# Fitting an antibody to a HigA antidote protein

The target is a HigA-family addiction module antidote protein from Pararobbsia silviterrae: MANSEFIHPGVIVRQHCLERFNLSVTEAAAALGVSRQALTNLLGGKASISPEMALRLDKAFGGGAETWLQRQLLHDLAKARLRLNELNGVRMVTEQQSSLF

The starting binder is an antibody Fv, with heavy and light variable domains: VH: EVQLVESGGGLVQPGGSLRLSCAASGYNVRSAADHWVRQAPGKGLEWVGMIIPAFGATRFNPNFKDRFTISADTSKNTAYLQMNSLRAEDTAVYYCATMLIRRPYSDYWGQGTLVTVSS VL: DIQMTQSPSSLSASVGDRVTITCKSSQSLLDELFNRNALAWYQQKPGKAPKLLIYWASTLQSGVPSRFSGSGSGTDFTLTISSLQPEDFATYYCQQFKSPQLTFGQGTKVEIK

In silico complex, binder last:
């Protein structure tokens, strides 16, 4: 089941920035003002879209910096939800449910 | 106000060459992707290719491989379609279209220019 | 590339009729960045350039009458004209923009009966 929230944002960067514009990794990295390795790590899922990278993506390729960050946020949250049963020891800050509610 | 005006169409013999122009006003071609779309008489729309002048990037429909090239002159705010080795099946109205809002669909099309390839 | 198949190729209809045109793509048009389907509908009258009606499958372009609507997702899409008007007799094209290699459906000609 392919859900956009589970797709690493690096896949989306490859599709919307390299393939759409017919650019090599070297050319796209130059357009972003980053090293080839930094872009390769992002494309391979080894790095996240930082706020600075989101601004670079927007200026070079469009899409909106907030949109790029939202894709990263949703991906990170989807991954965390898969591990929800490992969030042991978390309790609500409020009183027990039998109180004033 | 965005306007696109194609020119350079006409009658050409098979094997000939022709260069079409798409003069843009109301936006800077460096901020957009310019597409060429053609329509043979009585037929549907066929994407020819595109250029993104800011990156110098081009992409073509494989059906036109090695015969067509696309370029832009940003100082003249104009995109070009160079067509070589023309064949009768290249007879069509050629449109240019642009994506001013960074979307690969367009409500900005030129009027079209007719290219007729015949002996 | 992504192949687009429209049906019907043509239809005859009267003013006031409800008209439905379908478009199928060879693969999903879901855009992962925007989480929307990358499909547009165009209207074309003889001797004129295409005119954008609908983008992102269901968003009506500014100035387009509300009798036009788009629906569908994934690979199956529909353009509906709820009450056909004289000015709606034209050829309609769907177009995918998921792939950088843009492709159009073959067109649907809507003729007056």
């Amino acid at each position: 089941m392919a859900n956009s929230e589970f797709i690493h944002p690096g896949v989306i960067v490859r599709q919307h920035c390299l393939e759409r514009f017919n650019l090599s990794v070297t050319e796209a990295a130059a357009a972003l003002g980053v090293s080839r390795q930094a872009l390769t790590n992002l494309l391979g899922g080894k790095a996240s879209i930082s706020p600075e990278m989101a601004l670079r993506l927007d200026k070079a390729f469009g899409g909106g910096a907030e949109t790029w960050l939202q894709r990263q946020l949703l991906h990170d949250l989807a991954k965390a939800r898969l591990r929800l049963n490992e969030l042991n020891g978390v309790r609500m800050v409020t009183e027990q449910q039998s109180s004033l509610f | 106000e965005v306007q696109l005006v194609e020119s350079g169409g006409g009658l050409v013999q098979p094997g000939g060459s022709l260069r079409l122009s798409c003069a843009a006003s109301g936006y800077n071609v460096r901020s957009a992707a310019d597409h060429w779309v053609r329509q043979a008489p009585g037929k549907g729309l066929e994407w020819v290719g595109m250029i993104i002048p800011a990156f110098g990037a081009t992409r073509f429909n494989p059906n036109f491989k090695d015969r067509f090239t696309i370029s832009a002159d940003t100082s003249k705010n104009t995109a070009y379609l160079q067509m070589n080795s023309l064949r009768a099946e290249d007879t069509a109205v050629y449109y240019c279209a642009t994506m001013l809002i960074r979307r690969p669909y367009s409500d900005y099309w030129g009027q079209g220019t007719l290219v007729t390839v015949s002996s | 590339d992504i192949q687009m198949t429209q049906s019907p190729s043509s239809l005859s209809a009267s003013v006031g009729d409800r008209v439905t045109i379908t478009c199928k793509s060879s693969q999903s048009l879901l855009d992962e960045l925007f989480n929307r389907n990358a499909l547009a509908w165009y209207q074309q009258k003889p001797g004129k350039a295409p005119k954008l009606l609908i983008y992102w499958a269901s968003t009506l372009q500014s100035g387009v009458p509300s009798r036009f609507s788009g629906s569908g997702s994934g690979t199956d899409f529909t353009l509906t004209i709820s009450s056909l008007q004289p000015e709606d007799f034209a050829t309609y094209y769907c177009q995918q923009f998921k792939s950088p290699q843009l492709t159009f459906g073959q067109g649907t000609k809507v003729e007056i009966k």

The site is largely helical. It includes the target's stretch from Val11 to Leu23, a second from Asp58 to Gly63, and Thr67, Trp68 and Arg71. Numbering runs sequentially along each chain shown, without an antibody numbering scheme.

All structures and binding effects here come from computation rather than measurement. Each mutant is made from, and compared with, the best design so far, which we call the incumbent.

## 1. Light-chain Pro100 to Thr

This proline in CDR-L3 rests against the target's Arg20. How would you characterise the effect of threonine on binding?

It is unfavourable: predicted binding suffers, and we keep the starting design. The mutant has no reliable pose to inspect, but proline restricts the backbone, so its ring may hold the loop in shape.

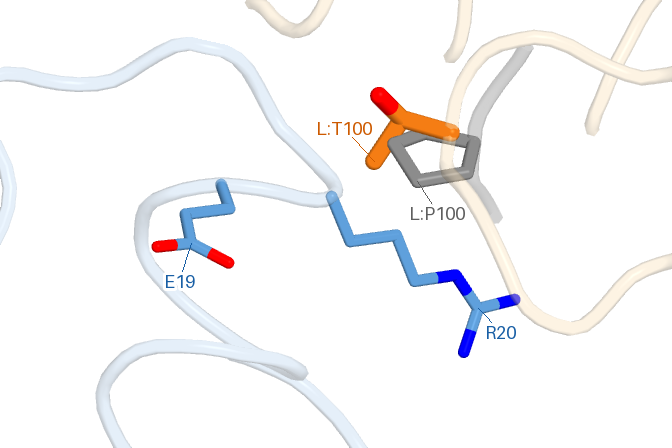
Light-chain Pro100 to Thr, laid onto the earlier pose near target Glu19 and Arg20, with the old side chain gray, the new one orange and target residues blue. These views use one predicted model apiece and draw its polar contacts as dashes; the text goes by what most predictions agree on, which may be fewer bonds.

## 2. Light-chain Leu33 to Tyr

In CDR-L1, Leu33 nestles among the target's Ile12, His16, Thr67 and Trp68, while its backbone hydrogen-bonds to Arg71. Is tyrosine likely to hurt the interaction?

Yes, it is predicted to hurt badly, and the incumbent stays. No convincing bound arrangement emerges. A rigid phenol ring is probably too large for this hollow.

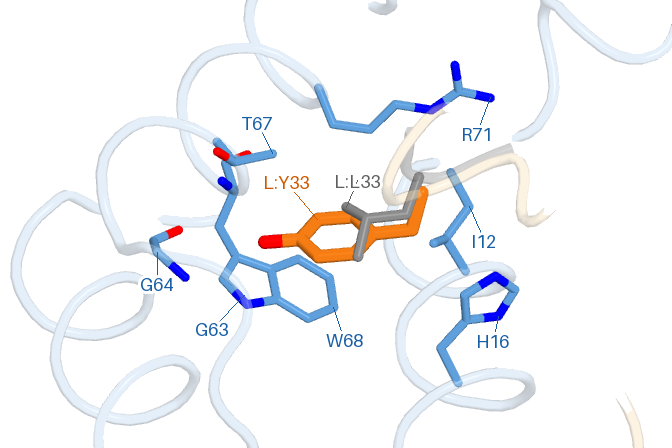
Light-chain Leu33 to Tyr, with target Ile12, His16, Thr67, Trp68 and Arg71.

## 3. Light-chain Glu32 to Met

Glu32 lies against the target's Ser4 and makes a backbone hydrogen bond to Arg71. What verdict would you give methionine?

Favourable: predicted binding goes up, and this mutant becomes the incumbent. Met32 keeps the Arg71 bond, leans on the target's Ile12 and Gln15, and adds a backbone bond to Gln15. Heavy-chain Thr58 and Arg59 lose their hydrogen bonds to target Asn22 and Glu19. The gain may come from removing a charge beside a largely nonpolar patch.

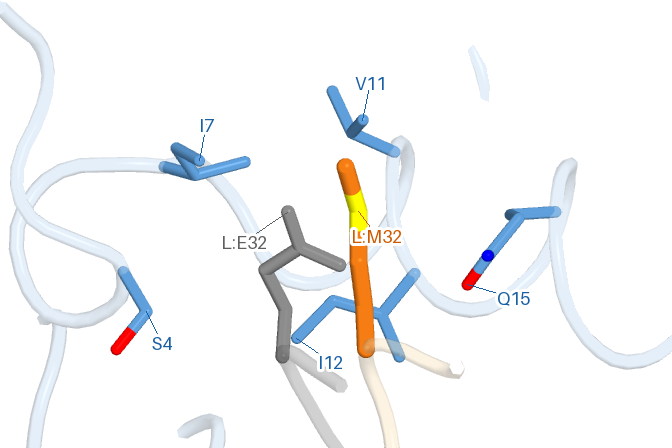
Light-chain Glu32 to Met, with target Ser4, Ile7, Val11, Ile12 and Gln15.

## 4. Heavy-chain Ile52 to Leu

In CDR-H2, Ile52 contacts the target's Phe21. Does leucine favour or disfavour binding?

It does neither in this prediction, so Ile52 stays. Leucine reaches the target's Leu23 as well as Phe21, but the extra contact brings no clear benefit. The two isomers seem to suit this greasy surface about equally here.

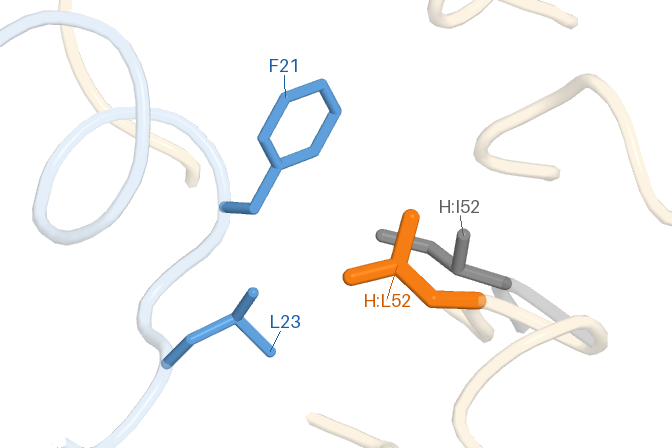
Heavy-chain Ile52 to Leu, with target Phe21 and Leu23.

## 5. Heavy-chain Arg102 to Tyr

Arg102 in CDR-H3 forms a salt bridge with the target's Asp58, hydrogen-bonds to its backbone and lies against Gly62. How does predicted affinity change with tyrosine?

It falls steeply, and we keep the incumbent. The mutant cannot be placed with confidence. Tyrosine cannot form the salt bridge, but that alone need not explain the fall; its bulky ring may simply fit poorly here.

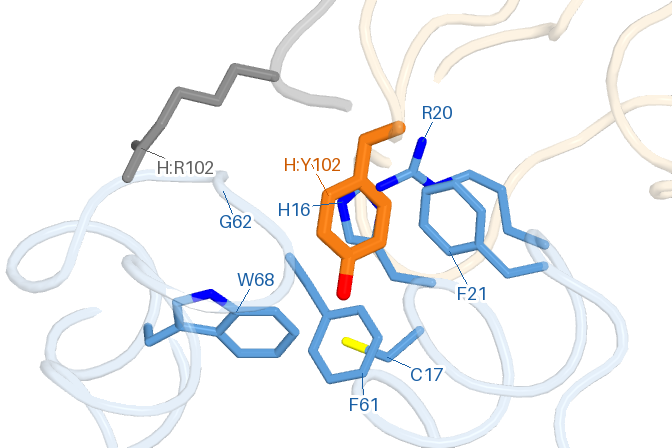
Heavy-chain Arg102 to Tyr, laid onto the earlier pose, with target residues including Arg20, Phe21, Phe61 and Gly62.

## 6. Light-chain Asp31 to Tyr

Asp31 in CDR-L1 hydrogen-bonds to the target's His16. True or false: the tyrosine mutant binds less tightly than the incumbent?

False: it is predicted to bind far more tightly, and it takes over. Tyr31 still hydrogen-bonds to His16 and now also lies across the target's Gln15 and His16. Supplying a broad surface and a polar group together is probably its advantage. In the heavy chain, Arg59 regains its bond to the target's Glu19 backbone and Ile101 makes a backbone bond to Arg20, while Phe55 leaves target Ala31.

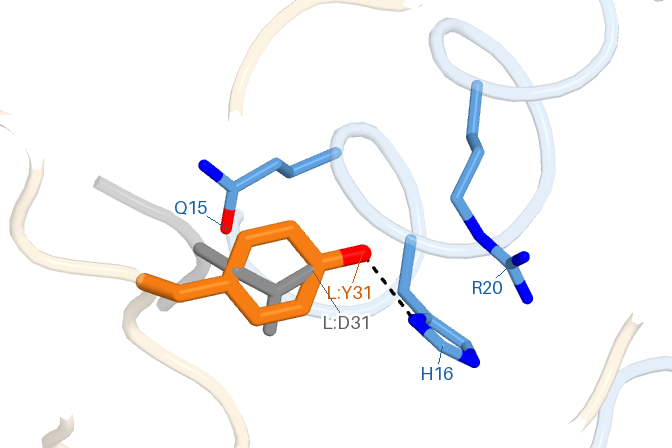
Light-chain Asp31 to Tyr, with target Gln15, His16 and Arg20.

## 7. Heavy-chain Ile52 to Leu, with light-chain Tyr31 present

Ile52 still touches the target's Phe21. How would you characterise the leucine replacement in this background?

Favourable: predicted binding improves, and Leu52 is carried forward. It again spans the target's Phe21 and Leu23. This time heavy-chain Ala33 and Met50 also close on Phe21, and Thr58 recovers its backbone bond to target Asn22, although light-chain Met32 loses touch with target Val11. Perhaps Tyr31 seats the antibody so that leucine's shape becomes useful. The value of a replacement can depend on the rest of the interface.

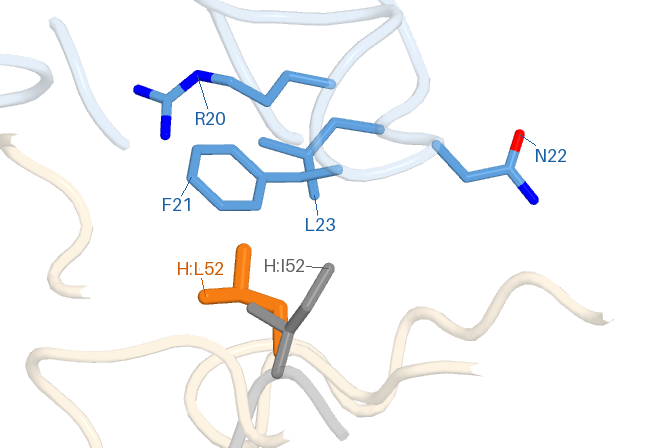
Heavy-chain Ile52 to Leu, with target Arg20, Phe21, Asn22 and Leu23.

## 8. Light-chain Met32 to Asn

Met32 now sits against the target's Ile7 and Ile12, with its backbone bonded to Arg71. Would you expect asparagine to hurt?

No, the predicted interaction stays about the same, and Met32 remains. Asparagine preserves those contacts despite being polar. This suggests that the earlier gain owed more to losing glutamate than to anything special about methionine.

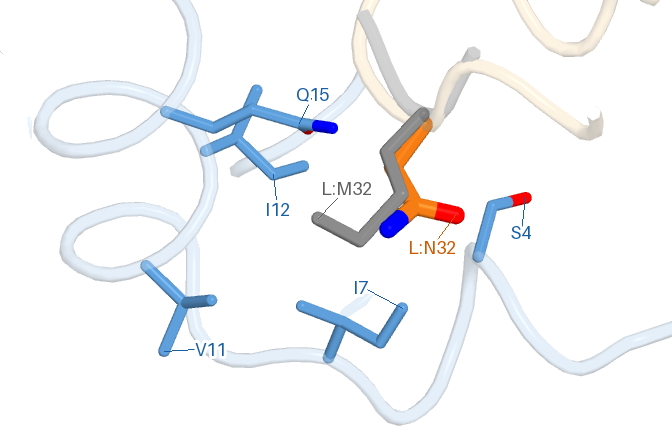
Light-chain Met32 to Asn, with target Ile7, Val11, Ile12 and Gln15.

## 9. Light-chain Tyr31 to Lys

Tyr31 covers the target's Gln15 and His16 and hydrogen-bonds to the histidine. What is your verdict on lysine?

Strongly unfavourable: predicted binding goes far down, so tyrosine stays. There is no trustworthy pose. Lysine lacks the flat ring, and its positive charge may be unwelcome near the target's His16 and Arg20.

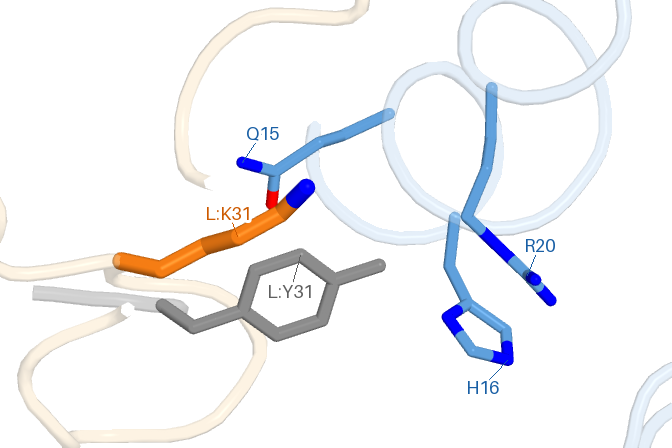
Light-chain Tyr31 to Lys, laid onto the earlier pose, with target Gln15, His16 and Arg20.

## 10. Heavy-chain Arg102 to His

Arg102 pairs with the target's Asp58, hydrogen-bonds to the backbones of Asp58 and Lys59, and touches Gly62. Does histidine favour or disfavour binding?

Neither, according to the prediction, and Arg102 is retained. His102 only grazes the target's Phe61 and Gly62, and the contacts do not explain why losing the polar bonds costs so little. The salt bridge seems dispensable, which makes bulk the likelier cause of tyrosine's trouble.

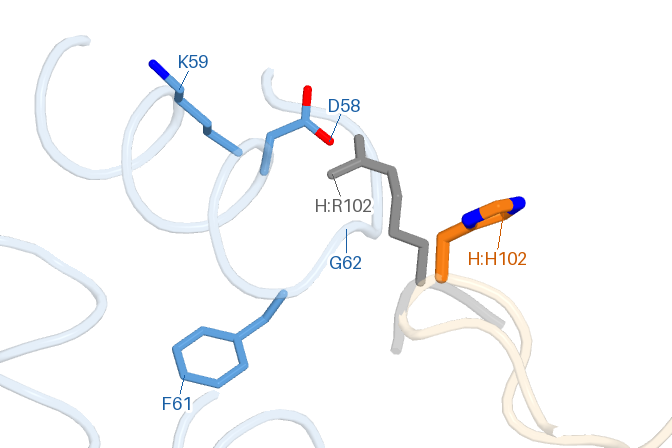
Heavy-chain Arg102 to His, with target Asp58, Lys59, Phe61 and Gly62.

## 11. Heavy-chain Leu100 to Tyr

Leu100 in CDR-H3 just brushes the target's Arg20. What happens to predicted affinity with tyrosine?

It holds steady, and the incumbent stands. Tyrosine makes the same glancing contact, so the side chain is probably too far from the target for added size to matter.

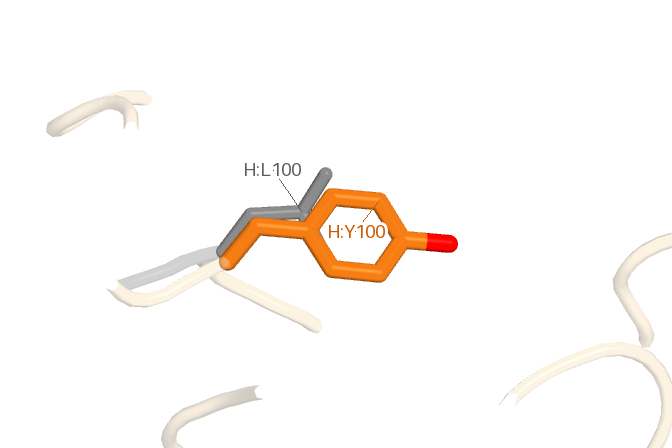
Heavy-chain Leu100 to Tyr, with no target residue close enough to be drawn.

## 12. Heavy-chain Arg103 to His

Arg103, in the same loop, has only marginal contact with the target's Arg20. True or false: the histidine mutant binds less tightly?

False: predicted binding is roughly equal, and we keep arginine. His103 has no consistent contact with the target. Removing a positive charge near Arg20 might have relieved repulsion, but this position appears too peripheral.

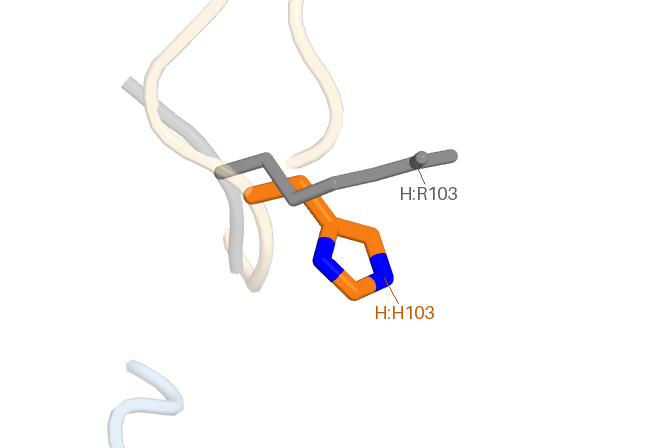
Heavy-chain Arg103 to His, with no target residue close enough to be drawn.

## 13. Light-chain Phe34 to Tyr

Phe34 in CDR-L1 rests on the target's Gly63. How would you characterise the effect of tyrosine?

Neutral: predicted binding is essentially unaltered, and Phe34 stays. Tyrosine keeps the contact and adds a hydrogen bond to the Gly63 backbone, while light-chain Met32 regains target Val11. The new bond may only repay the cost of taking polar groups away from water.

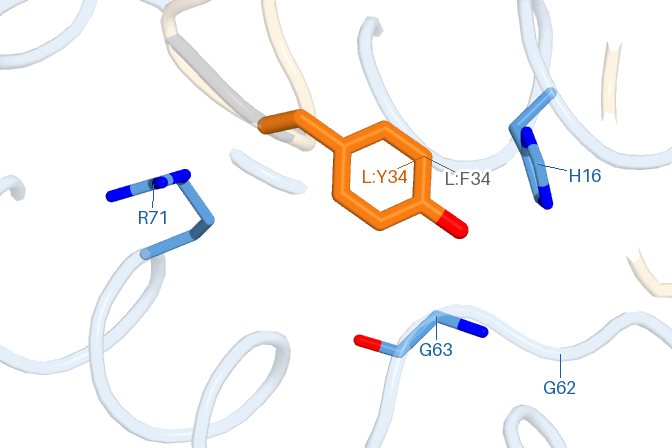
Light-chain Phe34 to Tyr, with target His16, Gly62, Gly63 and Arg71.

## 14. Light-chain Tyr31 to Gly

Tyr31 lies along the target's Gln15 and His16, bonding to the latter. Is glycine likely to hurt the interaction?

Yes, predicted binding is much weaker, and the incumbent remains. Gly31 hardly reaches Gln15 and loses His16. Light-chain Met32 picks up target Val11 and a backbone bond to Gln15, and heavy-chain Phe55 trades target Glu27 for Phe61. Heavy-chain Leu52 and Thr58 lose target Leu23 and Asn22, respectively. The tyrosine therefore seems to help position both chains.

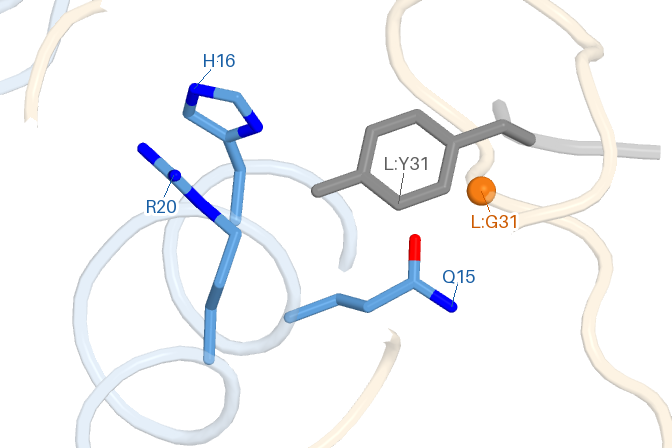
Light-chain Tyr31 to Gly, with target Gln15, His16 and Arg20.

## 15. Light-chain Met32 to Ser

Met32 contacts the target's Ile7 and Ile12 and bonds to Arg71 through its backbone. What verdict does serine get?

Neutral: predicted binding is flat, so methionine stays. Serine gives up Ile7 but keeps Ile12 and the Arg71 bond. A backbone bond needs no particular side chain, which may be why quite different uncharged residues serve here.

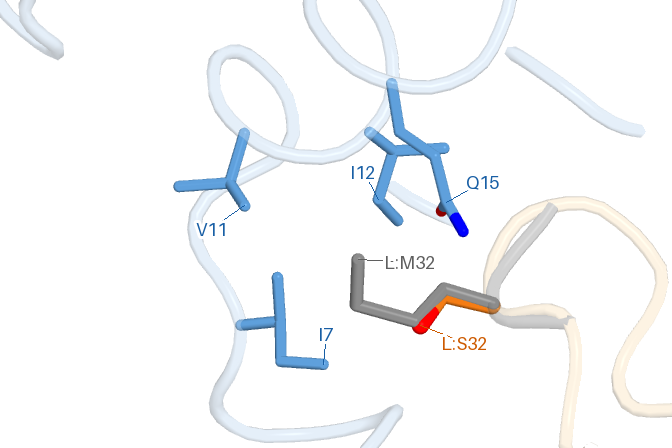
Light-chain Met32 to Ser, with target Ile7, Val11, Ile12 and Gln15.

## 16. Light-chain Leu33 to Val

Leu33 fills the space between the target's Ile12, His16, Thr67 and Trp68, with a backbone bond to Arg71. Does valine favour or disfavour binding?

It strongly disfavours predicted binding, and leucine is kept. Valine still touches Ile12, His16 and Trp68 but loses Thr67 and the Arg71 bond. Shorter and branched nearer the backbone, it probably underfills the hollow that tyrosine seemed to overfill.

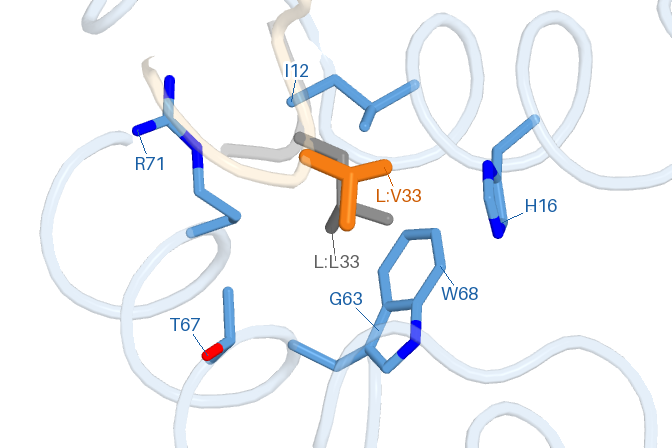
Light-chain Leu33 to Val, with target Ile12, His16, Thr67, Trp68 and Arg71.

## 17. Light-chain Asn35 to Ser

Asn35 in CDR-L1 only skims the target's Arg71. How does predicted affinity respond to serine?

It holds about level, and the incumbent is unchanged. Serine is just as lightly engaged with Arg71, so either small polar residue seems adequate at this edge.

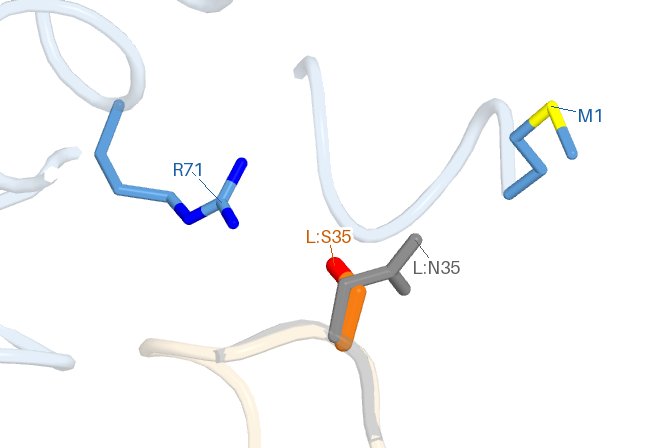
Light-chain Asn35 to Ser, with target Met1 and Arg71.

## 18. Light-chain Tyr31 to Arg

Tyr31 offers the target's Gln15 and His16 a ring, and His16 a hydrogen bond. True or false: the arginine mutant binds less tightly?

True: it is predicted to bind far less tightly, and Tyr31 stays. As with lysine, no dependable pose is found. Positive charge near the target's Arg20 may contribute, but glycine also fared badly, so losing the ring and its hydrogen bond is the likely common cause.

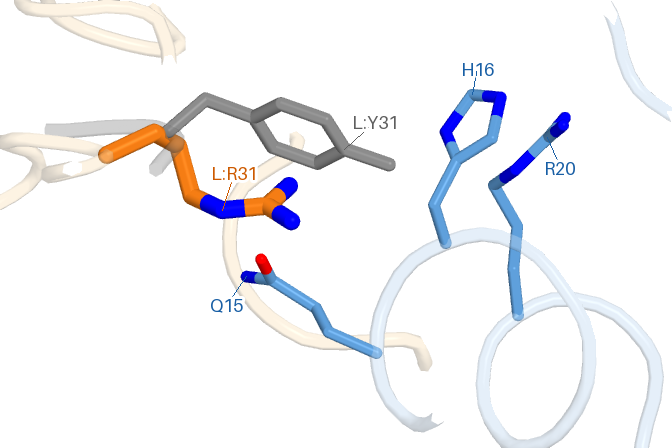
Light-chain Tyr31 to Arg, laid onto the earlier pose, with target Gln15, His16 and Arg20.

## What this target wants

The best design overall is mutant 7, which carries light-chain Asp31 to Tyr, light-chain Glu32 to Met and heavy-chain Ile52 to Leu. It is predicted to bind far better than the start, with a confidently modelled interface.

Its sequence is: VH: EVQLVESGGGLVQPGGSLRLSCAASGYNVRSAADHWVRQAPGKGLEWVGMILPAFGATRFNPNFKDRFTISADTSKNTAYLQMNSLRAEDTAVYYCATMLIRRPYSDYWGQGTLVTVSS VL: DIQMTQSPSSLSASVGDRVTITCKSSQSLLYMLFNRNALAWYQQKPGKAPKLLIYWASTLQSGVPSRFSGSGSGTDFTLTISSLQPEDFATYYCQQFKSPQLTFGQGTKVEIK

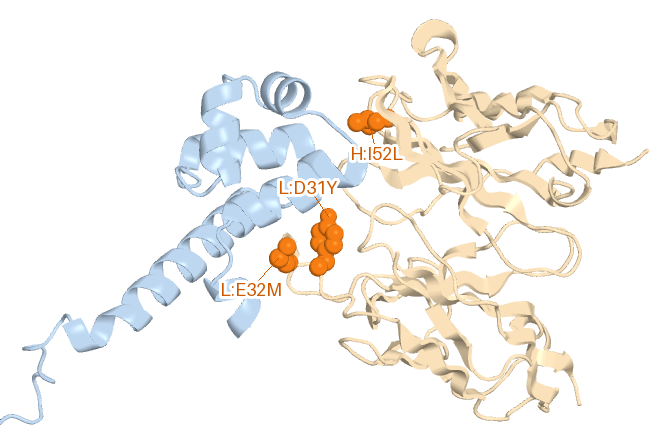
The whole final complex, with the target pale blue, the binder pale orange and side chains that differ from the start as orange spheres.

The predictions place the strictest demands on CDR-L1. They favour tyrosine at light-chain 31, covering the target's Gln15 and His16, and leucine at 33, fitted among target Ile12, His16, Thr67 and Trp68. Light-chain 32 accepts uncharged Met, Asn or Ser, each keeping the backbone bond to target Arg71, and 34 takes either Phe or Tyr against target Gly63. Proline is preferred to threonine at light-chain 100, beside target Glu19 and Arg20.

In the heavy chain, they favour nonpolar packing on the target's Phe21 and Leu23, with leucine at 52 once light-chain Tyr31 is present. Heavy-chain Ala33, Met50, Phe55 and Ile101 complete that packing, and Thr58 and Arg59 add hydrogen bonds, though none of these was varied. Heavy-chain 102 accepts Arg or His, while the replacements at heavy-chain 100 and 103 and light-chain 35 make little predicted difference.

The predictions argue against Lys, Arg or Gly at light-chain 31, Glu at 32, Tyr or Val at 33, and Tyr at heavy-chain 102.